The binder covered a largely helical surface of its target, a DUF302 domain-containing protein from Rhodobacterales. On this surface, acidic side chains lay around an exposed phenylalanine and a valine, with strands and loops alongside. The binder was a 93-residue miniprotein that faced the site with four strands.

Target sequence: MIRTLATIGAFALSGVAAQAQDAATVPFDGDVEDAAFAVETAIVNQGLVIDFVSHVGEMLTRTGADLGLGPSPVGEGAQIFVFCSAAVSREVMEANPMNVAHCPYGIFVAQIDGETLVGRRVYDDASMAPVNALLEGIIAEATE

Starting binder sequence: GAESLNSVSRRGNEIRFLINIEKEDEESGEEIKVPVQGKYDEDEEEIVEGRIRINNKRVELSLDEIKDFILEVLEEYFGFEDFEEMIRELERR

Predicted complex (target, then binder):
């Protein structure tokens, strides 16, 4: 009896906190460079400044060749548009100062399993709701 | 309308830029959006990539046609005669 109860209790904590690893994506009708253009336009249309563009697809392609690995799992043209919003950042950090760990914000474009996607992180913390809304709104504009 | 000229990113000698033109159709009152994306190479001193959308639809134009359109837009909306003036303005930002 005691051994059986101990065995049952030993595996109850297998849950994974998916909030930091969760992504939301929307299919894009076009190639990855069309998606990049649409995302850039939507960010600029929100009055935001893109801090930099990460060319993650080129990096994975180049390093994959150097290491003898397969092609980029996110496509050669995958890009991440990195930006902040002064107003939204201040709002979420005043609600919870530890939200500094989530700055800056990003929207990515990628080709995964033959599908062009526009995506973002999903933050489960209620204090990050303004960031979730900002990112969702940009993606909605880009994929209209 | 509204118009803007923005540097999006720099990668070595290449500058990606975005020109936004928003106009209102006088008859319908509908907004017409014309985002123009380009890439300027400082070593070649020319536009090496470009894309135009009208109301979110990509316009199928050759690179030469896109260059001509960008020059027309620069003159009409910004008063620039060439790409060098555009680049100097982008660098001021």
């Amino acid at each position: 009896m005691i051994r059986t109860l101990a065995t049952i209790g030993a595996f109850a904590l297998s849950g994974v906190a998916a909030q930091a690893q969760d992504a939301a994506t929307v299919p894009f009708d076009g190639d990855v460079e069309d998606a990049a253009f649409a995302v850039e336009t939507a960010i600029v249309n929100q009055g935001l400044v893109i801090d930099f563009v990460s060319h993650v697809g080129e990096m994975l392609t180049r390093t994959g060749a150097d290491l003898g690995l397969g092609p980029s799992p996110v496509g050669e043209g995958a890009q991440i548009f990195v930006f902040c919003s002064a107003a939204v950042s201040r709002e979420v950090m005043e609600a919870n100062p530890m939200n500094v760990a989530h700055c800056p914000y990003g929207i990515f474009v990628a080709q995964i399993d033959g599908e062009t996607l526009v995506g973002r992180r999903v933050y489960d913390d209620a204090s990050m709701a303004p960031v979730n809304a900002l990112l969702e709104g940009i993606i909605a504009e880009a994929t209209e | 309308g509204a118009e803007s000229l923005n540097s999006v990113s720099r990668r070595g000698n290449e500058i990606r830029f975005l020109i936004n033109i928003e106009k209102e159709d006088e008859e319908s009152g509908e907004e017409i959006k014309v985002p123009v994306q380009g890439k300027y190479d400082e070593d070649e001193e020319e536009i090496v990539e470009g894309r135009i959308r009208i109301n979110n639809k990509r316009v199928e134009l050759s690179l030469d046609e896109i260059k001509d359109f960008i020059l027309e837009v620069l003159e009409e909306y910004f008063g620039f005669e060439d790409f060098e003036e555009m680049i100097r303005e982008l660098e001021r930002r």

All structures and outcomes here were computed, and none was confirmed by experiment. Every mutation was made in the binder, and each trial was built on and compared with the baseline, the best design up to that point.

## Trial 1: Asn20 and Arg51

With aspartate in place of Asn20 and glutamine in place of Arg51, predicted binding trailed that of the baseline. Asn20 had hydrogen-bonded to target Asn45, while Arg51 had formed salt bridges with target Asp31 and Asp34 and rested against Glu33 and Phe37. The variant could not be placed reliably on the target. Both mutations made the binder more negative, which may have suited this acidic surface poorly.

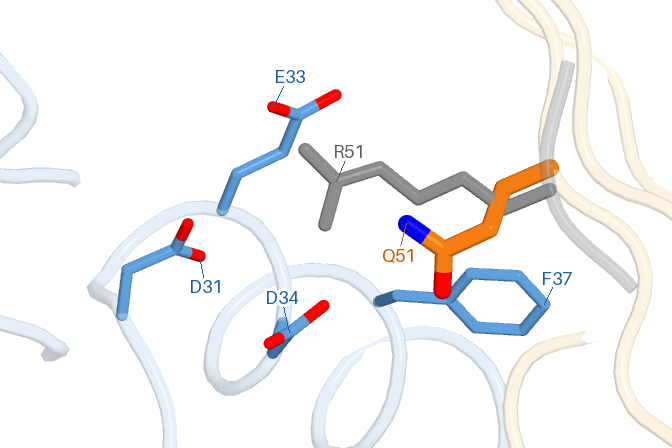
Glutamine (orange) in place of Arg51 (gray), with target Asp31, Glu33, Asp34 and Phe37 (blue). Only one of the repeated predictions is pictured each time, with dashes for its possible hydrogen bonds; the text follows the consensus of the predictions, so the two can differ.

## Trial 2: Leu18 and Arg51

The variant with phenylalanine in place of Leu18 and leucine in place of Arg51 was a worse predicted binder than the baseline. Leu18 had lain against target Val44, but the new complex was too uncertain for contacts to be read. Added bulk at position 18 or the missing charge at 51 could have been responsible.

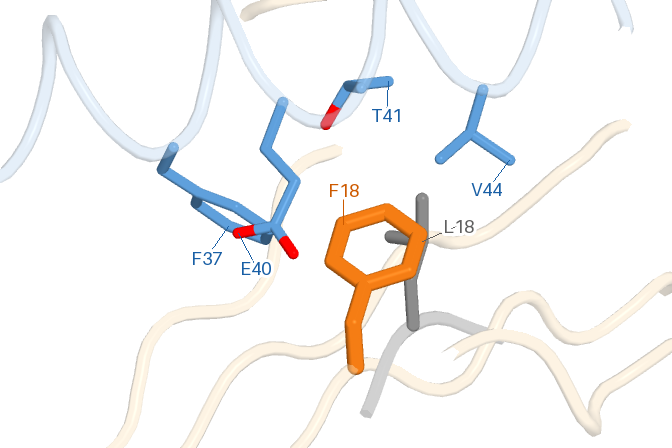
Phenylalanine in place of Leu18, with target Phe37, Glu40, Thr41 and Val44.

## Trial 3: Ser9

In the modelled complex, the variant with tyrosine in place of Ser9 bound about as favorably as the baseline. Serine had only grazed target Val53, and the larger ring settled against it. That fuller contact brought no clear benefit, so serine stayed.

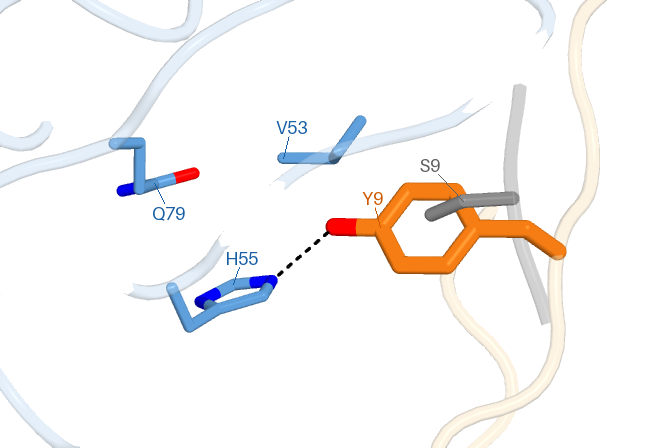
Tyrosine in place of Ser9, with target Val53, His55 and Gln79.

## Trial 4: Arg11 and Ile52

Glutamine in place of Arg11 and asparagine in place of Ile52 were predicted to make the binder less sticky toward the target. Arg11 had leaned on target His55 and paired with Glu58, though close to the target's like-charged Arg62. Ile52 had just brushed target Phe37. No dependable arrangement emerged for the variant, perhaps because it gave up a salt bridge or made a nonpolar strand position polar.

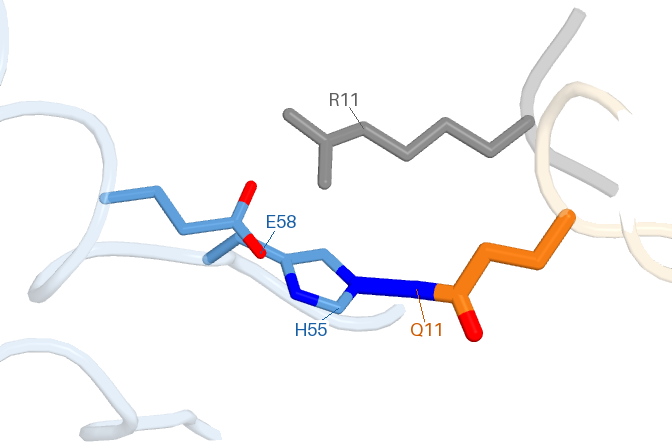
Glutamine in place of Arg11, with target His55 and Glu58.

## Trial 5: Lys33

The binder bearing histidine in place of Lys33 was predicted to stick worse than the baseline. Lys33 had made no consistent contact with the target, and the variant's placement was uncertain, so contacts did not explain the result. Weaker long-range attraction to the acidic target was one possibility, since histidine is mostly uncharged at neutral pH.

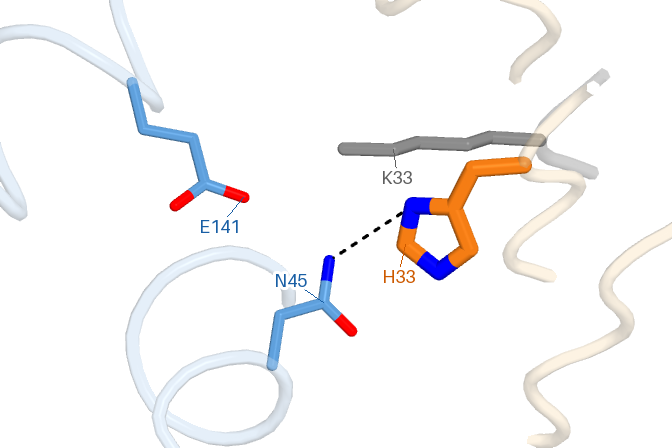
Histidine in place of Lys33, with target Asn45 and Glu141.

## Trial 6: Ser9

With aspartate in place of Ser9, predicted binding far surpassed that of the baseline. Where serine had scarcely reached target Val53, aspartate sat against it and hydrogen-bonded to target His55. Binder Arg11 also gained a hydrogen bond to that histidine, and binder Gln37 closed against target Glu40. Since tyrosine had reached the same valine without benefit, the polar network seemed the likelier cause. This variant became the baseline.

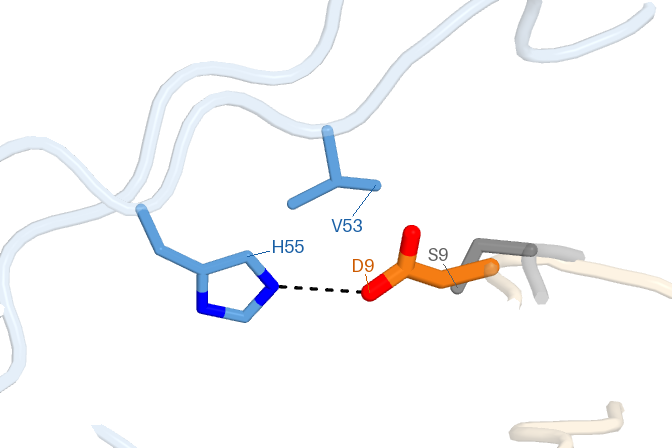
Aspartate in place of Ser9, with target Val53 and His55.

## Trial 7: Arg16 and Val36

The variant with lysine in place of Arg16 and isoleucine in place of Val36 was predicted to be about as good a binder as the baseline. Lysine kept the salt bridge to target Glu40 but lost the hydrogen bond to target Gln79, and position 36 still only skimmed target Phe37. Binder Val8 gained contact with target Ile50, while binder Gln37 lost its packing against target Glu40. Neither mutation was kept.

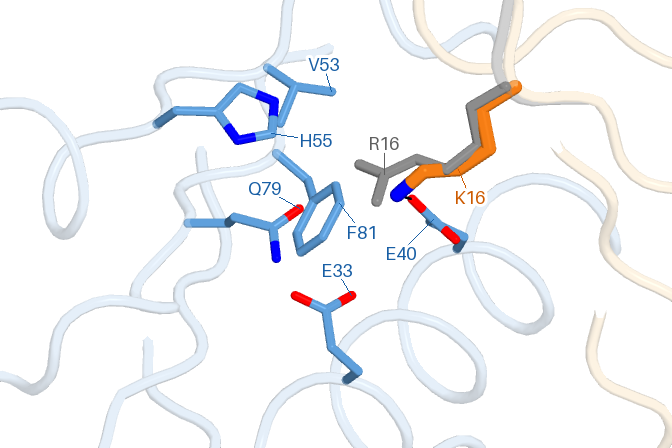
Lysine in place of Arg16, with target residues including Glu33, Glu40 and Gln79.

## Trial 8: Pro35 and Ile52

In the modelled complex, the variant with alanine in place of Pro35 and methionine in place of Ile52 bound more favorably than the baseline. Proline had touched target Phe37 and Thr41, whereas alanine touched only Phe37, a ring that position 52 still hardly reached. Binder Asn6 gained contact with target Val44. Proline lacks a backbone NH, so its removal may have let the strand settle, but the two mutations were not separated. Both were carried forward.

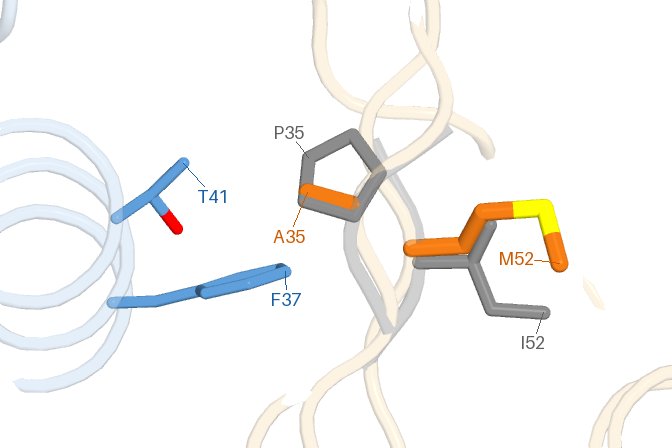
Alanine in place of Pro35 and methionine in place of Ile52, with target Phe37 and Thr41.

## Trial 9: Val8 and Arg16

Isoleucine in place of Val8 and valine in place of Arg16 left the binder's predicted stickiness about unchanged. Isoleucine kept the contact with target Glu40 and also reached target Ile50. Valine gave up the arginine's salt bridges to target Glu33 and Glu40 and its hydrogen bond to Gln79. Either those polar contacts were worth little or the new nonpolar contact offset their loss. The baseline stood.

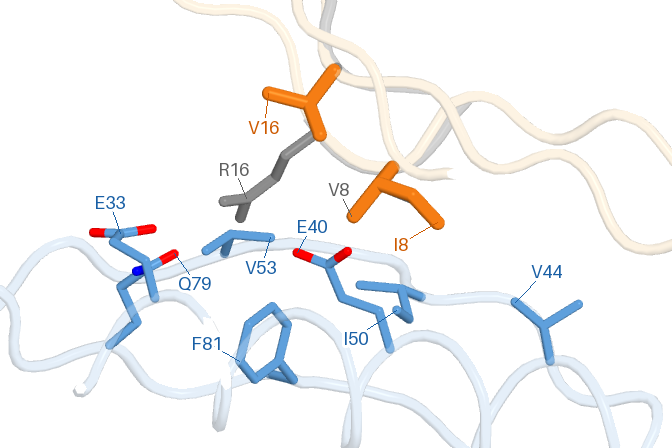
Isoleucine in place of Val8 and valine in place of Arg16, with target residues including Glu33, Glu40, Ile50 and Gln79.

## Trial 10: Asn20 and Arg51

The binder bearing lysine in place of Asn20 and glutamate in place of Arg51 was predicted to stick far worse than the baseline. Asn20 had by then only grazed target Thr41, Val44 and Asn45, while Arg51 still bridged target Asp31 and Asp34. The variant found no trustworthy position on the target. Repulsion between glutamate and those aspartates was a plausible cause, although the lysine may have contributed.

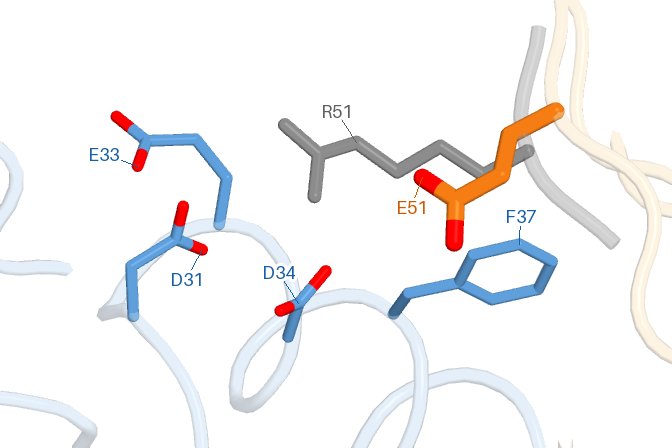
Glutamate in place of Arg51, with target Asp31, Glu33, Asp34 and Phe37.

## Trial 11: Arg16 and Asn56

With asparagine in place of Arg16 and tyrosine in place of Asn56, computed binding fell short of the baseline's. Position 16 lost its links to target Glu33, Glu40 and Gln79. In a binder loop, tyrosine lay against target Glu144 without the hydrogen bond that Asn56 had made. Losing Arg16 had been tolerated in trial 9, which cast some suspicion on the tyrosine without isolating it.

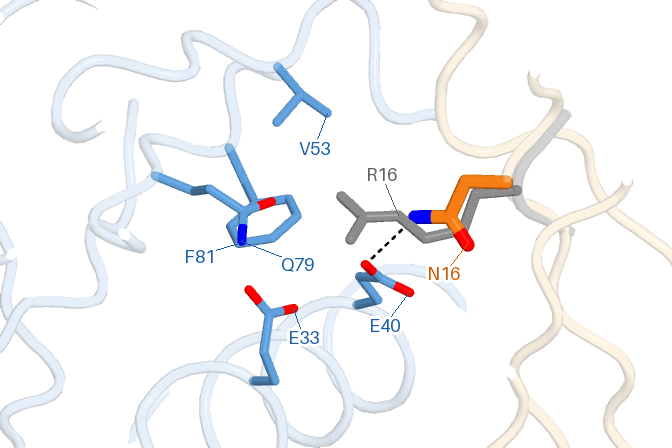
Asparagine in place of Arg16, with target residues including Glu33, Glu40 and Gln79.

## Trial 12: Leu18

The variant with phenylalanine in place of Leu18 was a far worse predicted binder than the baseline. From the second strand, leucine had nestled among target Phe37, Glu40, Thr41 and Val44. Phenylalanine lost the first of these contacts, and binder Asn6 parted from target Val44. A new hydrogen bond from binder Asn56 to the backbone of target Glu141 did not compensate. The larger, rigid ring probably fitted this helix face poorly.

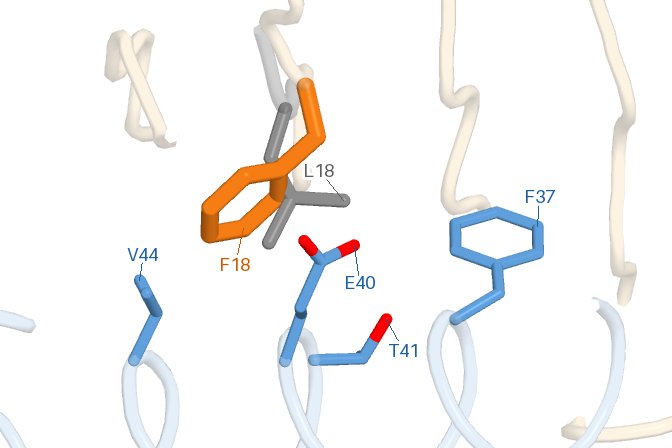
Phenylalanine in place of Leu18, with target Phe37, Glu40, Thr41 and Val44.

## Trial 13: Arg16 and Gln37

In the modelled complex, the variant with lysine in place of Arg16 and serine in place of Gln37 bound about as favorably as the baseline. Lysine kept the salt bridge to target Glu40 but not the links to Glu33 and Gln79. Serine still touched target Phe37 but lost the hydrogen bond to Glu40, and binder Val8 shifted from target Glu40 to Ile50. These changes appeared tolerable, but neither mutation was adopted.

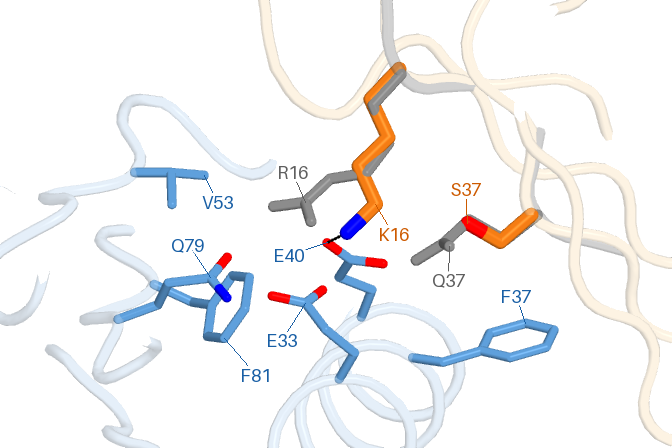
Lysine in place of Arg16 and serine in place of Gln37, with target residues including Glu33, Phe37, Glu40 and Gln79.

## Trial 14: Arg53 and Arg58

Methionine in place of Arg53 and lysine in place of Arg58 were predicted to make the binder stickier than the baseline. On the fourth strand, Arg53 had lain against target Phe37 and Ala38, whereas methionine met Phe37 and Thr41. At loop position 58, lysine preserved the packing and salt bridge with target Asp34. A flexible, uncharged side chain may have suited the aromatic patch, though neither mutation was tested alone. Both entered the baseline.

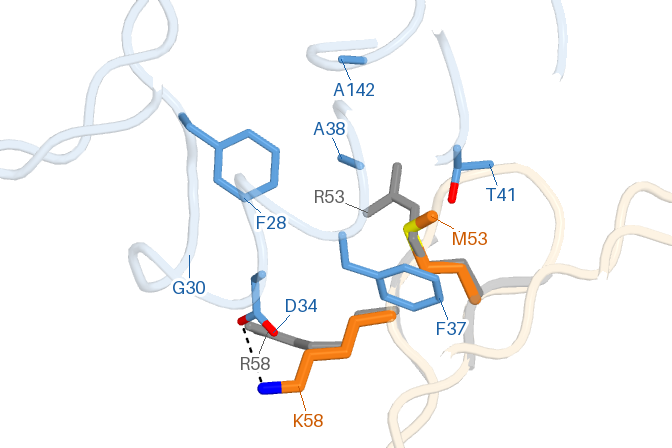
Methionine in place of Arg53 and lysine in place of Arg58, with target residues including Asp34, Phe37, Ala38 and Thr41.

## Trial 15: Gln37 and Gly38

The binder bearing serine in place of Gln37 and leucine in place of Gly38 was predicted to stick far worse than the baseline. Contacts offered no explanation: serine kept both the packing against target Phe37 and the hydrogen bond to Glu40, and position 38 had no lasting target contact before or after. Because serine had been tolerated in trial 13, strain from fitting leucine into a glycine's space was a reasonable guess.

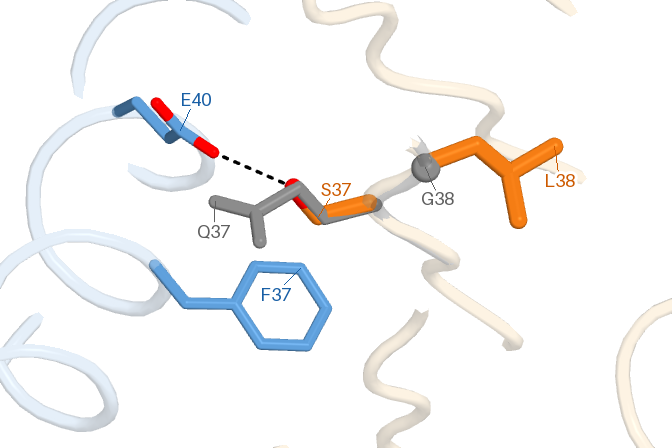
Serine in place of Gln37 and leucine in place of Gly38, with target Phe37 and Glu40.

## Trial 16: Asn20 and Arg93

With valine in place of Asn20 and glutamine in place of Arg93, predicted binding surpassed that of the baseline. Like asparagine, valine only brushed target Thr41, Val44 and Asn45, and the binder's terminal position 93 made no regular target contact in either form. The contacts therefore left the gain unexplained, although valine's preference for strands might have helped. Both mutations were kept.

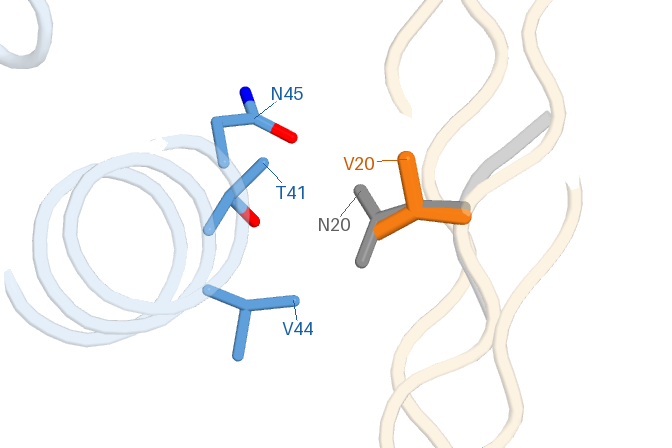
Valine in place of Asn20, with target Thr41, Val44 and Asn45.

## Trial 17: Gln37 and Arg51

The variant with aspartate in place of Gln37 and histidine in place of Arg51 was a far worse predicted binder than the baseline. Both positions still touched target Phe37. However, aspartate put a negative charge beside target Glu40, where glutamine had made a hydrogen bond, and histidine lost the salt bridge to target Asp34 and the contact with Glu33. Either change could have spoiled the charge match with this helix.

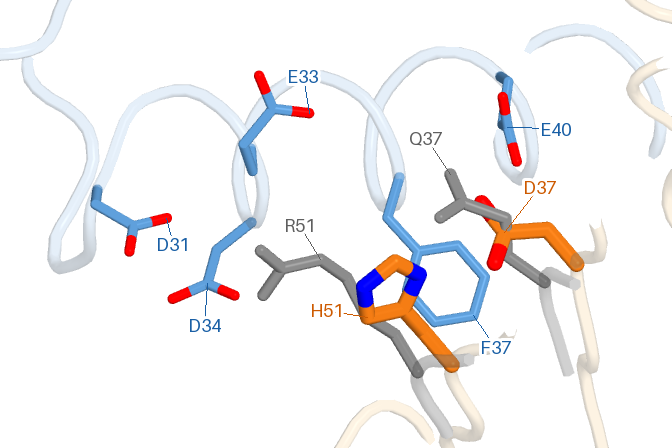
Histidine in place of Arg51 and aspartate in place of Gln37, with target Asp31, Glu33, Asp34, Phe37 and Glu40.

## The final design

The best design came from trial 16 and was predicted to bind far better than the starting one. Its new residues were Asp9, Val20, Ala35, Met52, Met53, Lys58 and Gln93.

Final binder sequence: GAESLNSVDRRGNEIRFLIVIEKEDEESGEEIKVAVQGKYDEDEEEIVEGRMMINNKKVELSLDEIKDFILEVLEEYFGFEDFEEMIRELERQ

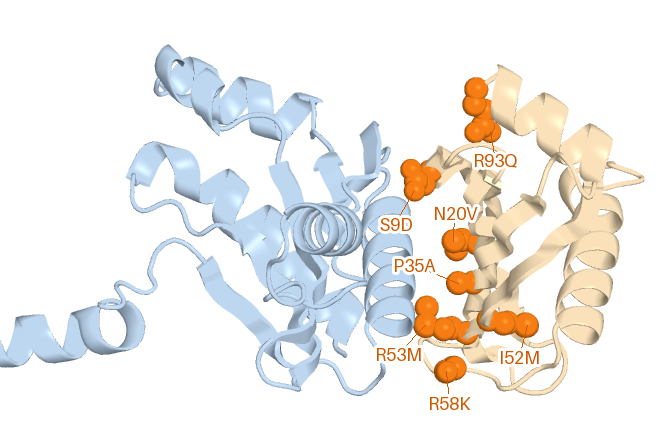
The final complex, with the target in pale blue, the binder in pale orange and side chains that differ from the start as orange spheres.

## What the target wanted from a binder

At the center of the site, the predictions favored modestly sized or flexible nonpolar side chains. Binder Leu18, Ala35 and Met53 gathered around target Phe37, with the leucine also reaching target Glu40, Thr41 and Val44. Near target His55, they favored aspartate at binder position 9, the only mutation to give a large gain by itself. Binder Arg11 shared that histidine and paired with target Glu58.

Along the acidic rim, the favored designs offered positive charges and hydrogen bond donors: binder Arg51 and Lys58 for target Asp34, binder Gln37 for target Glu40, and binder Asn56 for target Glu144. Every variant lacking Arg51 fared worse, although each carried a second mutation. Binder Arg16 appeared more replaceable despite its salt bridging.

The predictions argued most directly against phenylalanine at binder position 18 and histidine at 33. Less directly, through paired mutations, they disfavored bulk at 38 and acidic side chains at 37 or 51. Negative charge was thus favored beside the target's histidine, but appeared best avoided opposite its carboxylates.